The target was a tetratricopeptide repeat protein from Litoribacter.

Target sequence: MAFEGEYRKIKAKSEFIRSANEAWSKDFEILQTWRKKGQESEKSQDYLAAIEFYKICIQHGKGSDFLTLANYVHDINRIIILYTKTRQISPLTQLLESLLLDYPKSLHVAEWQIRLKTISKDHPTQM

Starting minibinder sequence: SSKKDEIKDKMISEIADEIAEVLPDIKVLMKRVKLSEKIIKMYEKLKKSLKEFKKRFKNKGKTEKSRAKTPKRFRKLMNMLLRLIDAIEEEMK

Folding the sequences together gives this model.
């Protein structure tokens, strides 16, 4: 083919992008599998199990080369809600503090700071 | 950590740049092979989508809603390129 040079260059870049897209999709699919288990546990009112599954989502997202906070902030929010519902104040405080340390430029920082201040006022000895 | 998120954002930007770098090569191929109007329309749509993606990605955080959509928009952009390349391959058979 007279166009083989251009075609091979296009093909090489497409294979790189295809590999990245497939790796990203695989990581996101794994996260969704654990999220579904968390959601199923939550619907069954097994809140401790739900928290553990959502923690797996977060650990997977943090460990991924491709996933960002936007991909697993939903699971963080569910854990915050469930820690509040089950009155697990110490783990909730630790989670909020770690989020502020790990994601200081996140758009969610203001919300996390407000929640932490509210906990401080309501539960000063647990800080 | 926030440093790991910065590395991930840099990777997204680098892949978007790779897509941008291949567009001139696709344009040359489209003209030399005289590929169909379907391929030309897919190319123009991808070019427009890439321009919009880079603008939104550079401006980061104008809205919370816009930032949250970056992973989906990025995946859509990659899929548009791959579909275009697959369509070109089919026409060149």
């Amino acid at each position: 083919m007279a166009f083989e040079g251009e075609y091979r260059k296009i093909k090489a870049k497409s294979e790189f992008i295809r590999s990245a897209n497939e790796a990203w999709s695989k990581d996101f699919e794994i996260l969704q599998t654990w999220r579904k288990k968390g959601q199923e546990s939550e619907k069954s009112q097994d809140y401790l199990a739900a928290i553990e599954f959502y923690k797996i989502c977060i650990q997977h997202g943090k460990g991924s080369d491709f996933l960002t906070l936007a991909n697993y902030v939903h699971d963080i929010n569910r854990i915050i809600i469930l820690y509040t519902k089950t009155r697990q104040i110490s783990p909730l405080t630790q989670l909020l503090e770690s989020l502020l340390l790990d994601y200081p430029k996140s758009l969610h920082v203001a919300e996390w700071q407000i929640r932490l201040k509210t906990i401080s006022k309501d539960h000063p000895t647990q800080m | 950590s926030s440093k790991k998120d910065e590395i991930k954002d840099k990777m997204i930007s680098e892949i978007a740049d790779e897509i941008a770098e291949v567009l001139p090569d696709i344009k040359v191929l489209m003209k030399r092979v005289k590929l169909s109007e379907k391929i030309i329309k897919m190319y123009e749509k991808l070019k427009k989508s890439l321009k919009e993606f880079k603008k939104r990605f550079k401006n980061k955080g104008k809205t919370e809603k816009s930032r949250a959509k970056t992973p989906k928009r990025f995946r859509k952009l990659m899929n548009m390129l791959l579909r275009l390349i697959d369509a070109i391959e089919e026409e060149m058979k």

All structures and binding outcomes described here were predicted by computer rather than measured.

## Round 1: Val28Ala

With Val28Ala in the binder's first helix, predicted binding stayed level. Valine had rested against target Glu6, which alanine hardly reached, suggesting that this contact contributed little. The starting design remained the template, the best design so far and the basis for the next substitution.

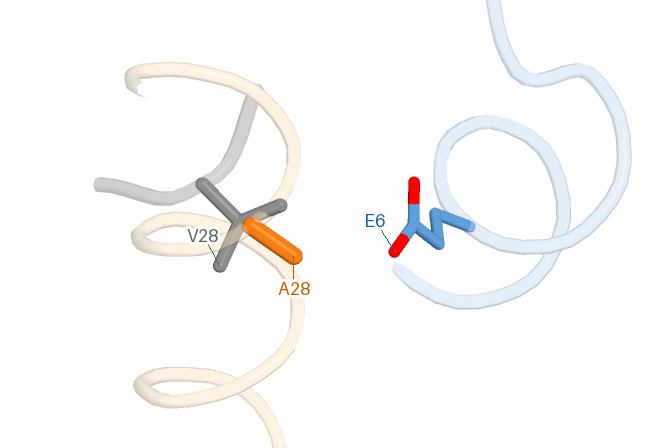
Val28Ala beside target Glu6, with the old side chain gray, the new one orange and target residues blue. Here and below, any dashes link polar atoms that lie close in one sampled model; some don't hold up in repeat predictions, and the text doesn't count them.

## Round 2: Glu18Lys and Leu81Asn

According to the prediction, the Glu18Lys and Leu81Asn variant bound about as well as the template, which was kept. Position 18 exchanged a salt bridge to target Lys13 for packing against Lys13, Phe16 and Ile17, while position 81, in the third helix, mostly lost target Ile17. Binder Asp25 replaced Glu21 as a partner of Lys13, perhaps cushioning the charge reversal.

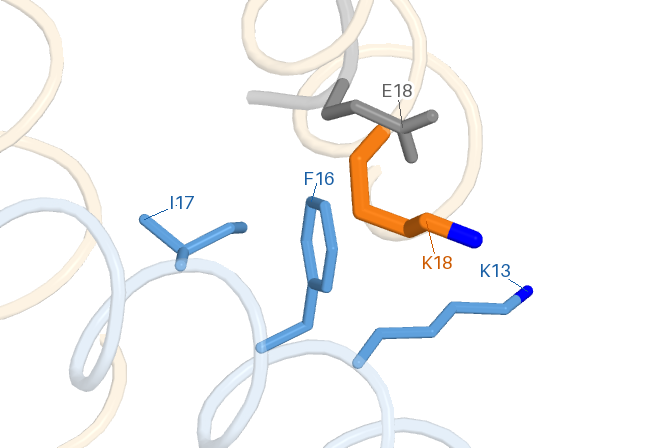
Glu18Lys with target Lys13, Phe16 and Ile17.

## Round 3: Met11Leu

If Met11Leu were made, the model suggested, binding would probably be unaffected. Both side chains lay against target Phe66, so either hydrophobic shape seemed adequate. Binder Arg32 lost its salt bridge to target Glu6 without evident cost, and the template stood.

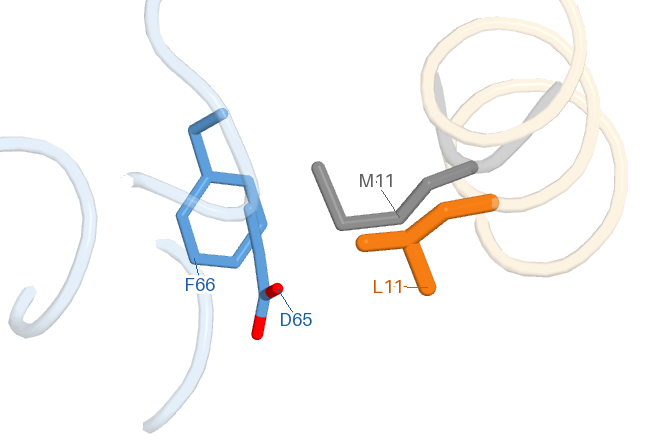
Met11Leu with target Asp65 and Phe66.

## Round 4: Ile15Leu

When Ile15Leu was put into the first helix, predicted affinity fell. Isoleucine had only grazed target Phe16, Ile17 and Ala20, and the variant could not be placed reliably on the target, leaving the loss unexplained. Ile15 was retained.

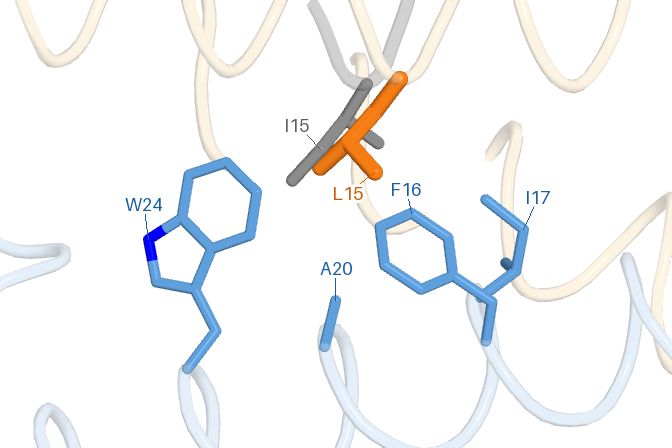
Ile15Leu with target Phe16, Ile17, Ala20 and Trp24.

## Round 5: Ser2Thr

With Ser2Thr in place, computed binding held steady. Serine, at the start of the first helix, had brushed target Asp102, and threonine added only a glancing contact with target Pro104. The template was unchanged.

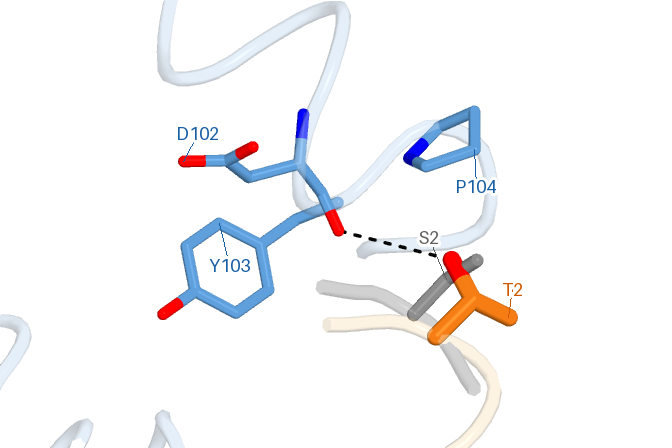
Ser2Thr with target Asp102, Tyr103 and Pro104.

## Round 6: Glu64Leu and Arg67Asp

The variant carrying Glu64Leu and Arg67Asp in the third helix was predicted to bind much like the template, and was set aside. Glu64 had packed against target Leu107, but leucine, although hydrophobic, found no lasting partner. Position 67 traded a faint contact with target Lys105 for similarly faint ones with Ala70 and Leu107.

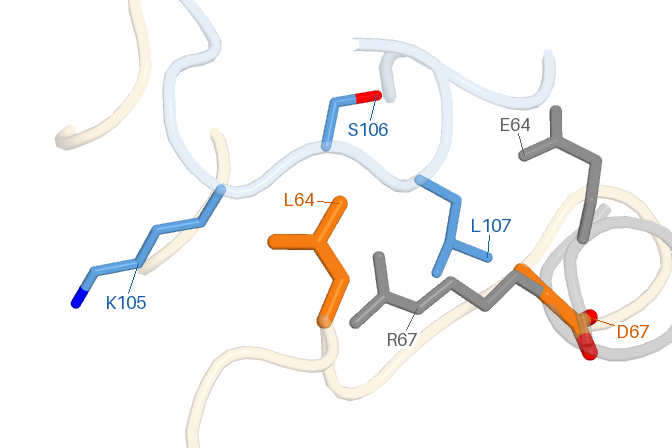
Glu64Leu and Arg67Asp near target Lys105, Ser106 and Leu107, with the old binder laid onto the new pose.

## Round 7: Ser1Gly and Lys4Met

Were Ser1Gly and Lys4Met made together, binding would be expected to stay about the same. Glycine gave up a marginal contact with target Asp102. Methionine, lacking lysine's amino group, lost the hydrogen bond to the backbone of target Lys62. Neither substitution was kept.

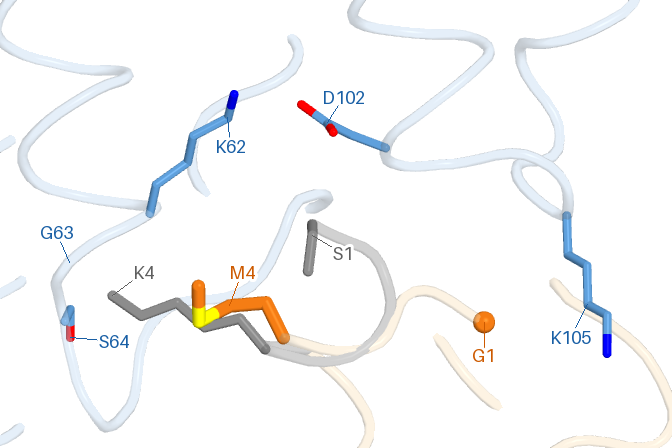
Ser1Gly and Lys4Met with target Lys62, Gly63, Ser64, Asp102 and Lys105.

## Round 8: Lys4Gln

When Lys4Gln was introduced, modelled affinity held. Glutamine merely skimmed target Lys62, so the lysine's backbone hydrogen bond again appeared dispensable in this template. Lys4 stayed.

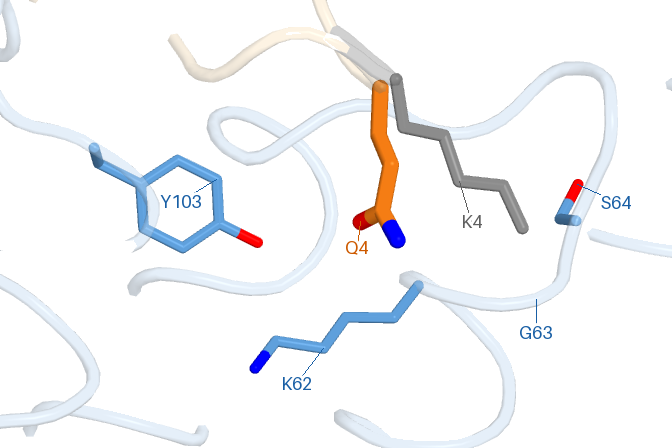
Lys4Gln with target Lys62, Gly63, Ser64 and Tyr103.

## Round 9: Lys8Phe and Pro71Gly

With Lys8Phe and Pro71Gly in place, predicted binding rose sharply, and the variant became the template. In the first helix, Lys8 had hydrogen-bonded to the backbone of target Ser64 and Leu67. Phenylalanine instead settled against Phe66 and Thr68 of that loop and Trp24 of a target helix. In the binder's third helix, Pro71 had lain against target Trp24 and Ala70, whereas glycine scarcely met Trp24.

Binder Lys4 also gained hydrogen bonds to the backbone of target Gly61, Ser64 and Leu67, taking over the former partners of Lys8. Plausibly the new ring completed an aromatic cluster while the loss of proline made room around Trp24, but neither substitution was tested alone.

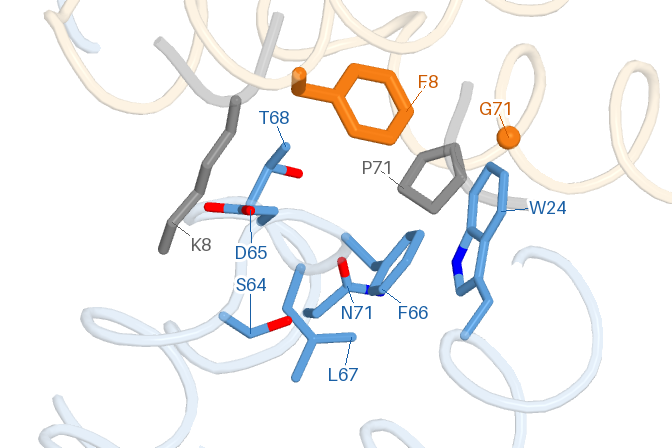
Lys8Phe and Pro71Gly with target residues including Trp24, Ser64, Phe66, Leu67 and Thr68.

## Round 10: Arg32Phe

According to the prediction, the Arg32Phe variant bound worse than the template, and it was dropped. Arginine, in the first helix, had formed a salt bridge with target Glu6. The variant adopted a different pose, with Phe32 against target Trp24 and a backbone hydrogen bond to target Asn71. An aromatic ring here may have encouraged a competing, poorer arrangement.

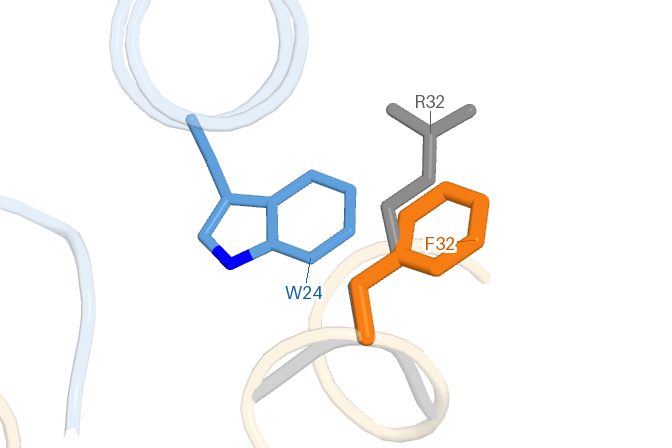
Arg32Phe near target Trp24, with the old binder laid onto the new pose.

## Round 11: Thr63Asn

If Thr63Asn were made, the model indicated, binding would probably improve, and the substitution entered the template. Neither residue held a consistent target contact in this comparison, so the contacts did not explain the gain. Asparagine often suits turns and helix starts, and might have favored the loop shape just before the third helix.

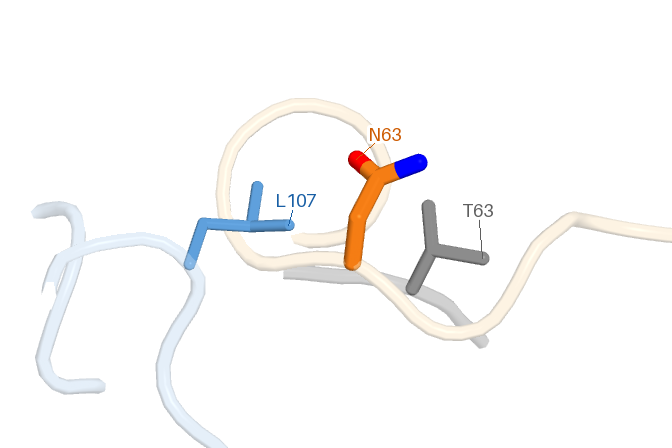
Thr63Asn with target Leu107.

## Round 12: Ser1Glu

When Ser1Glu was put into the binder, predicted affinity rose, and the variant became the template. Serine had lightly touched target Asp102 and Tyr103, while glutamate had no stable partner. Elsewhere, binder Glu64 gained packing against target Ala70, and binder Arg75 a hydrogen bond to the backbone of target Asn21. Binder Lys4 lost its hydrogen bond to target Lys62, and binder Arg32 its salt bridge to target Glu6. The benefit may therefore have been indirect.

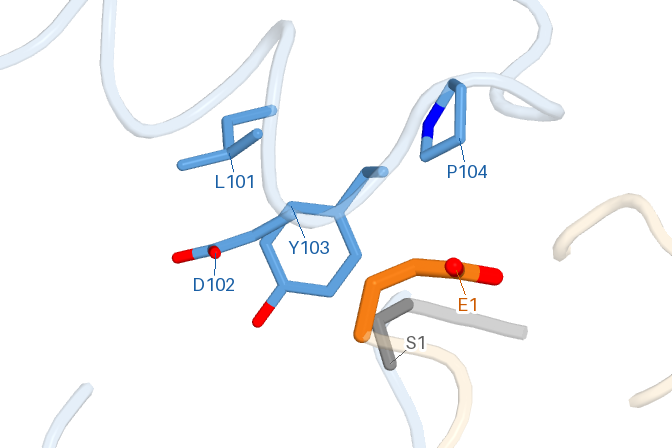
Ser1Glu with target Leu101, Asp102, Tyr103 and Pro104.

## Round 13: Asp25Leu

With Asp25Leu in the first helix, computed binding stayed level. Leucine met target Glu6, Lys9 and Ile10 just as aspartate had, suggesting that charge mattered little here. Binder Arg75 lost its bond to the backbone of target Asn21, and the template was kept.

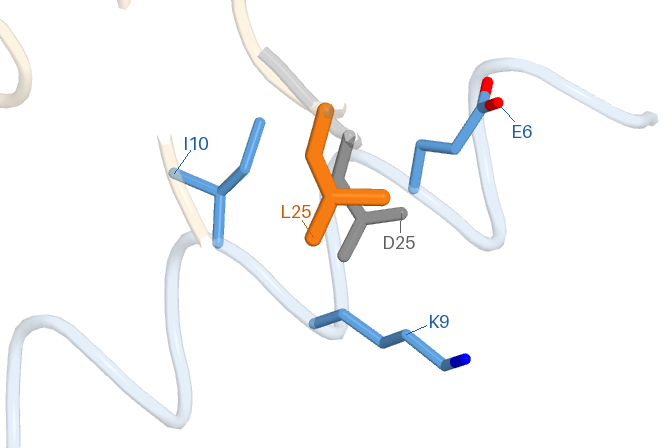
Asp25Leu with target Glu6, Lys9 and Ile10.

## Round 14: Met92Leu

The Met92Leu variant was predicted to bind about as well as the template, and was not adopted. At the end of the third helix, both residues covered target Phe3 and Tyr7, an aromatic patch that apparently accepted either nonpolar side chain. Binder Arg32 regained its salt bridge to target Glu6 without evident benefit.

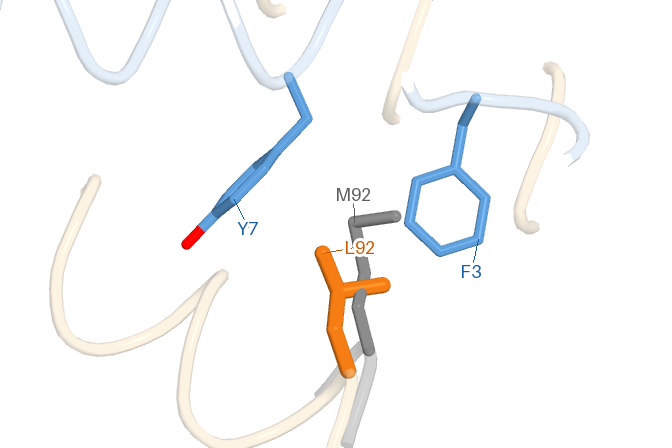
Met92Leu with target Phe3 and Tyr7.

## Round 15: Asn63Thr and Glu89Gln

Were Asn63Thr and Glu89Gln made together, binding would be expected to suffer, and neither was kept. In this template Asn63 leaned on target Leu107, a contact that threonine lost. Gln89 stayed against target Tyr7 but, being uncharged, forfeited the salt bridge to target Lys11. Binder Glu64 also slipped off target Leu69 and Ala70. Because Asn63Thr reversed an earlier gain, the decline could not be assigned to the salt bridge alone.

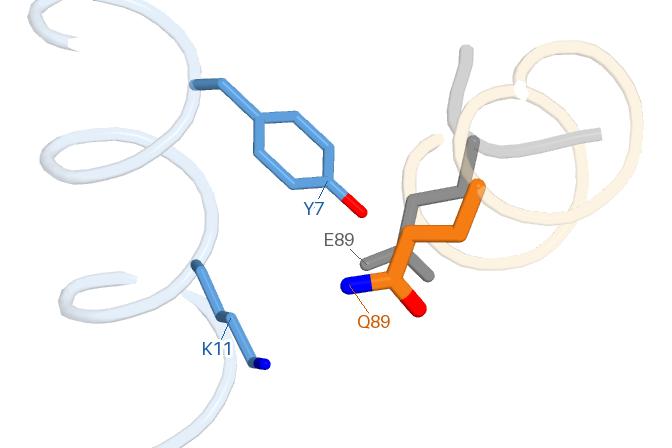
Glu89Gln with target Tyr7 and Lys11.

## Round 16: Arg32Lys

When Arg32Lys was introduced, modelled affinity held, and the template stood. Lysine preserved the packing against target Phe3, adding a salt bridge to target Glu6 and a hydrogen bond to the backbone of target Ala2. Such polar bonds compete with water, which may explain why they brought no clear gain.

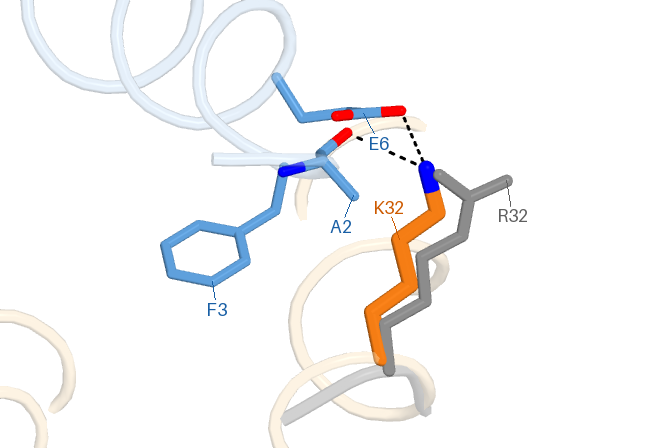
Arg32Lys with target Ala2, Phe3 and Glu6.

## Round 17: Glu18Asp

With Glu18Asp in place, predicted binding was essentially unchanged. The shorter acid kept the salt bridge to target Lys13 but no longer packed against Phe16. Binder Ile15 gained packing against target Ile17, and binder Asp25 a salt bridge to target Lys9, possibly in compensation. Glu18 was retained.

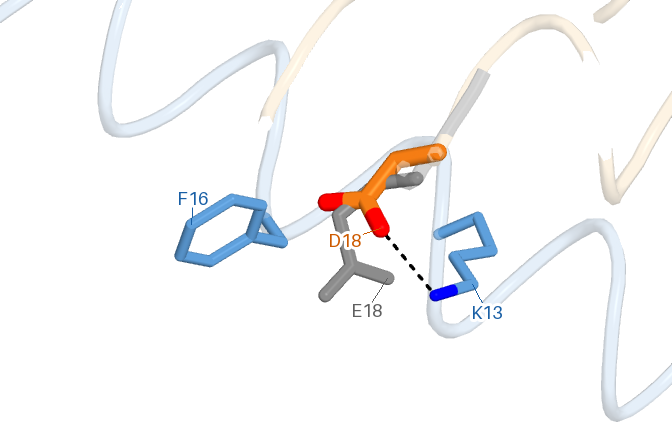
Glu18Asp with target Lys13 and Phe16.

## The final design

The best design carried Ser1Glu, Lys8Phe, Thr63Asn and Pro71Gly. Its interface was modelled with confidence, and it was predicted to bind far better than the starting design.

Final sequence: ESKKDEIFDKMISEIADEIAEVLPDIKVLMKRVKLSEKIIKMYEKLKKSLKEFKKRFKNKGKNEKSRAKTGKRFRKLMNMLLRLIDAIEEEMK

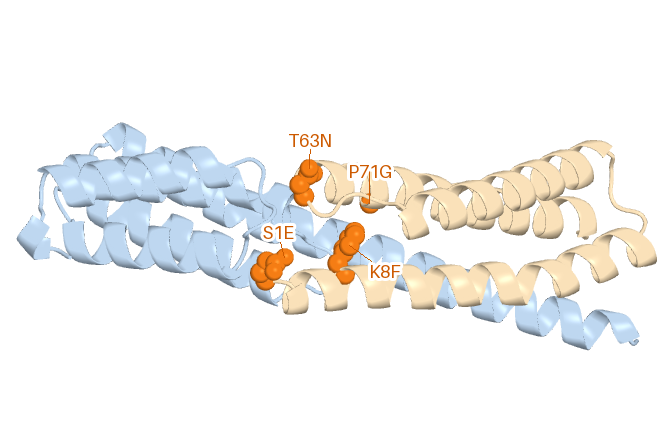
The final complex, with the target pale blue, the binder pale orange and side chains that differ from the start as orange spheres.

The predictions favored hydrophobic coverage of target Trp24 and Phe66. Binder Phe8 and Met11 reached both, while Ile12, Phe74 and Met78 gathered around Trp24, and the largest gain paired an aromatic ring at position 8 with glycine at 71. Binder Val22, Ile26, Leu29, Leu82, Ile85 and Met92 extended the nonpolar surface across target Phe3, Tyr7, Ile10 and Ile17, although most of these positions were never varied.

Polar contacts accompanied this packing. Binder acids at 18 and 21 faced target Lys13, those at 86 and 89 faced target Arg18 and Lys11, and binder Arg75 and Asn79 hydrogen-bonded to target Asn21. The predictions also preferred asparagine at 63 and glutamate at 1, for less evident reasons, and tolerated the alternatives tried at 4, 11, 18, 25, 28 and 92. They argued against leucine at 15, phenylalanine in place of a basic residue at 32, and giving up Asn63 and Glu89 together.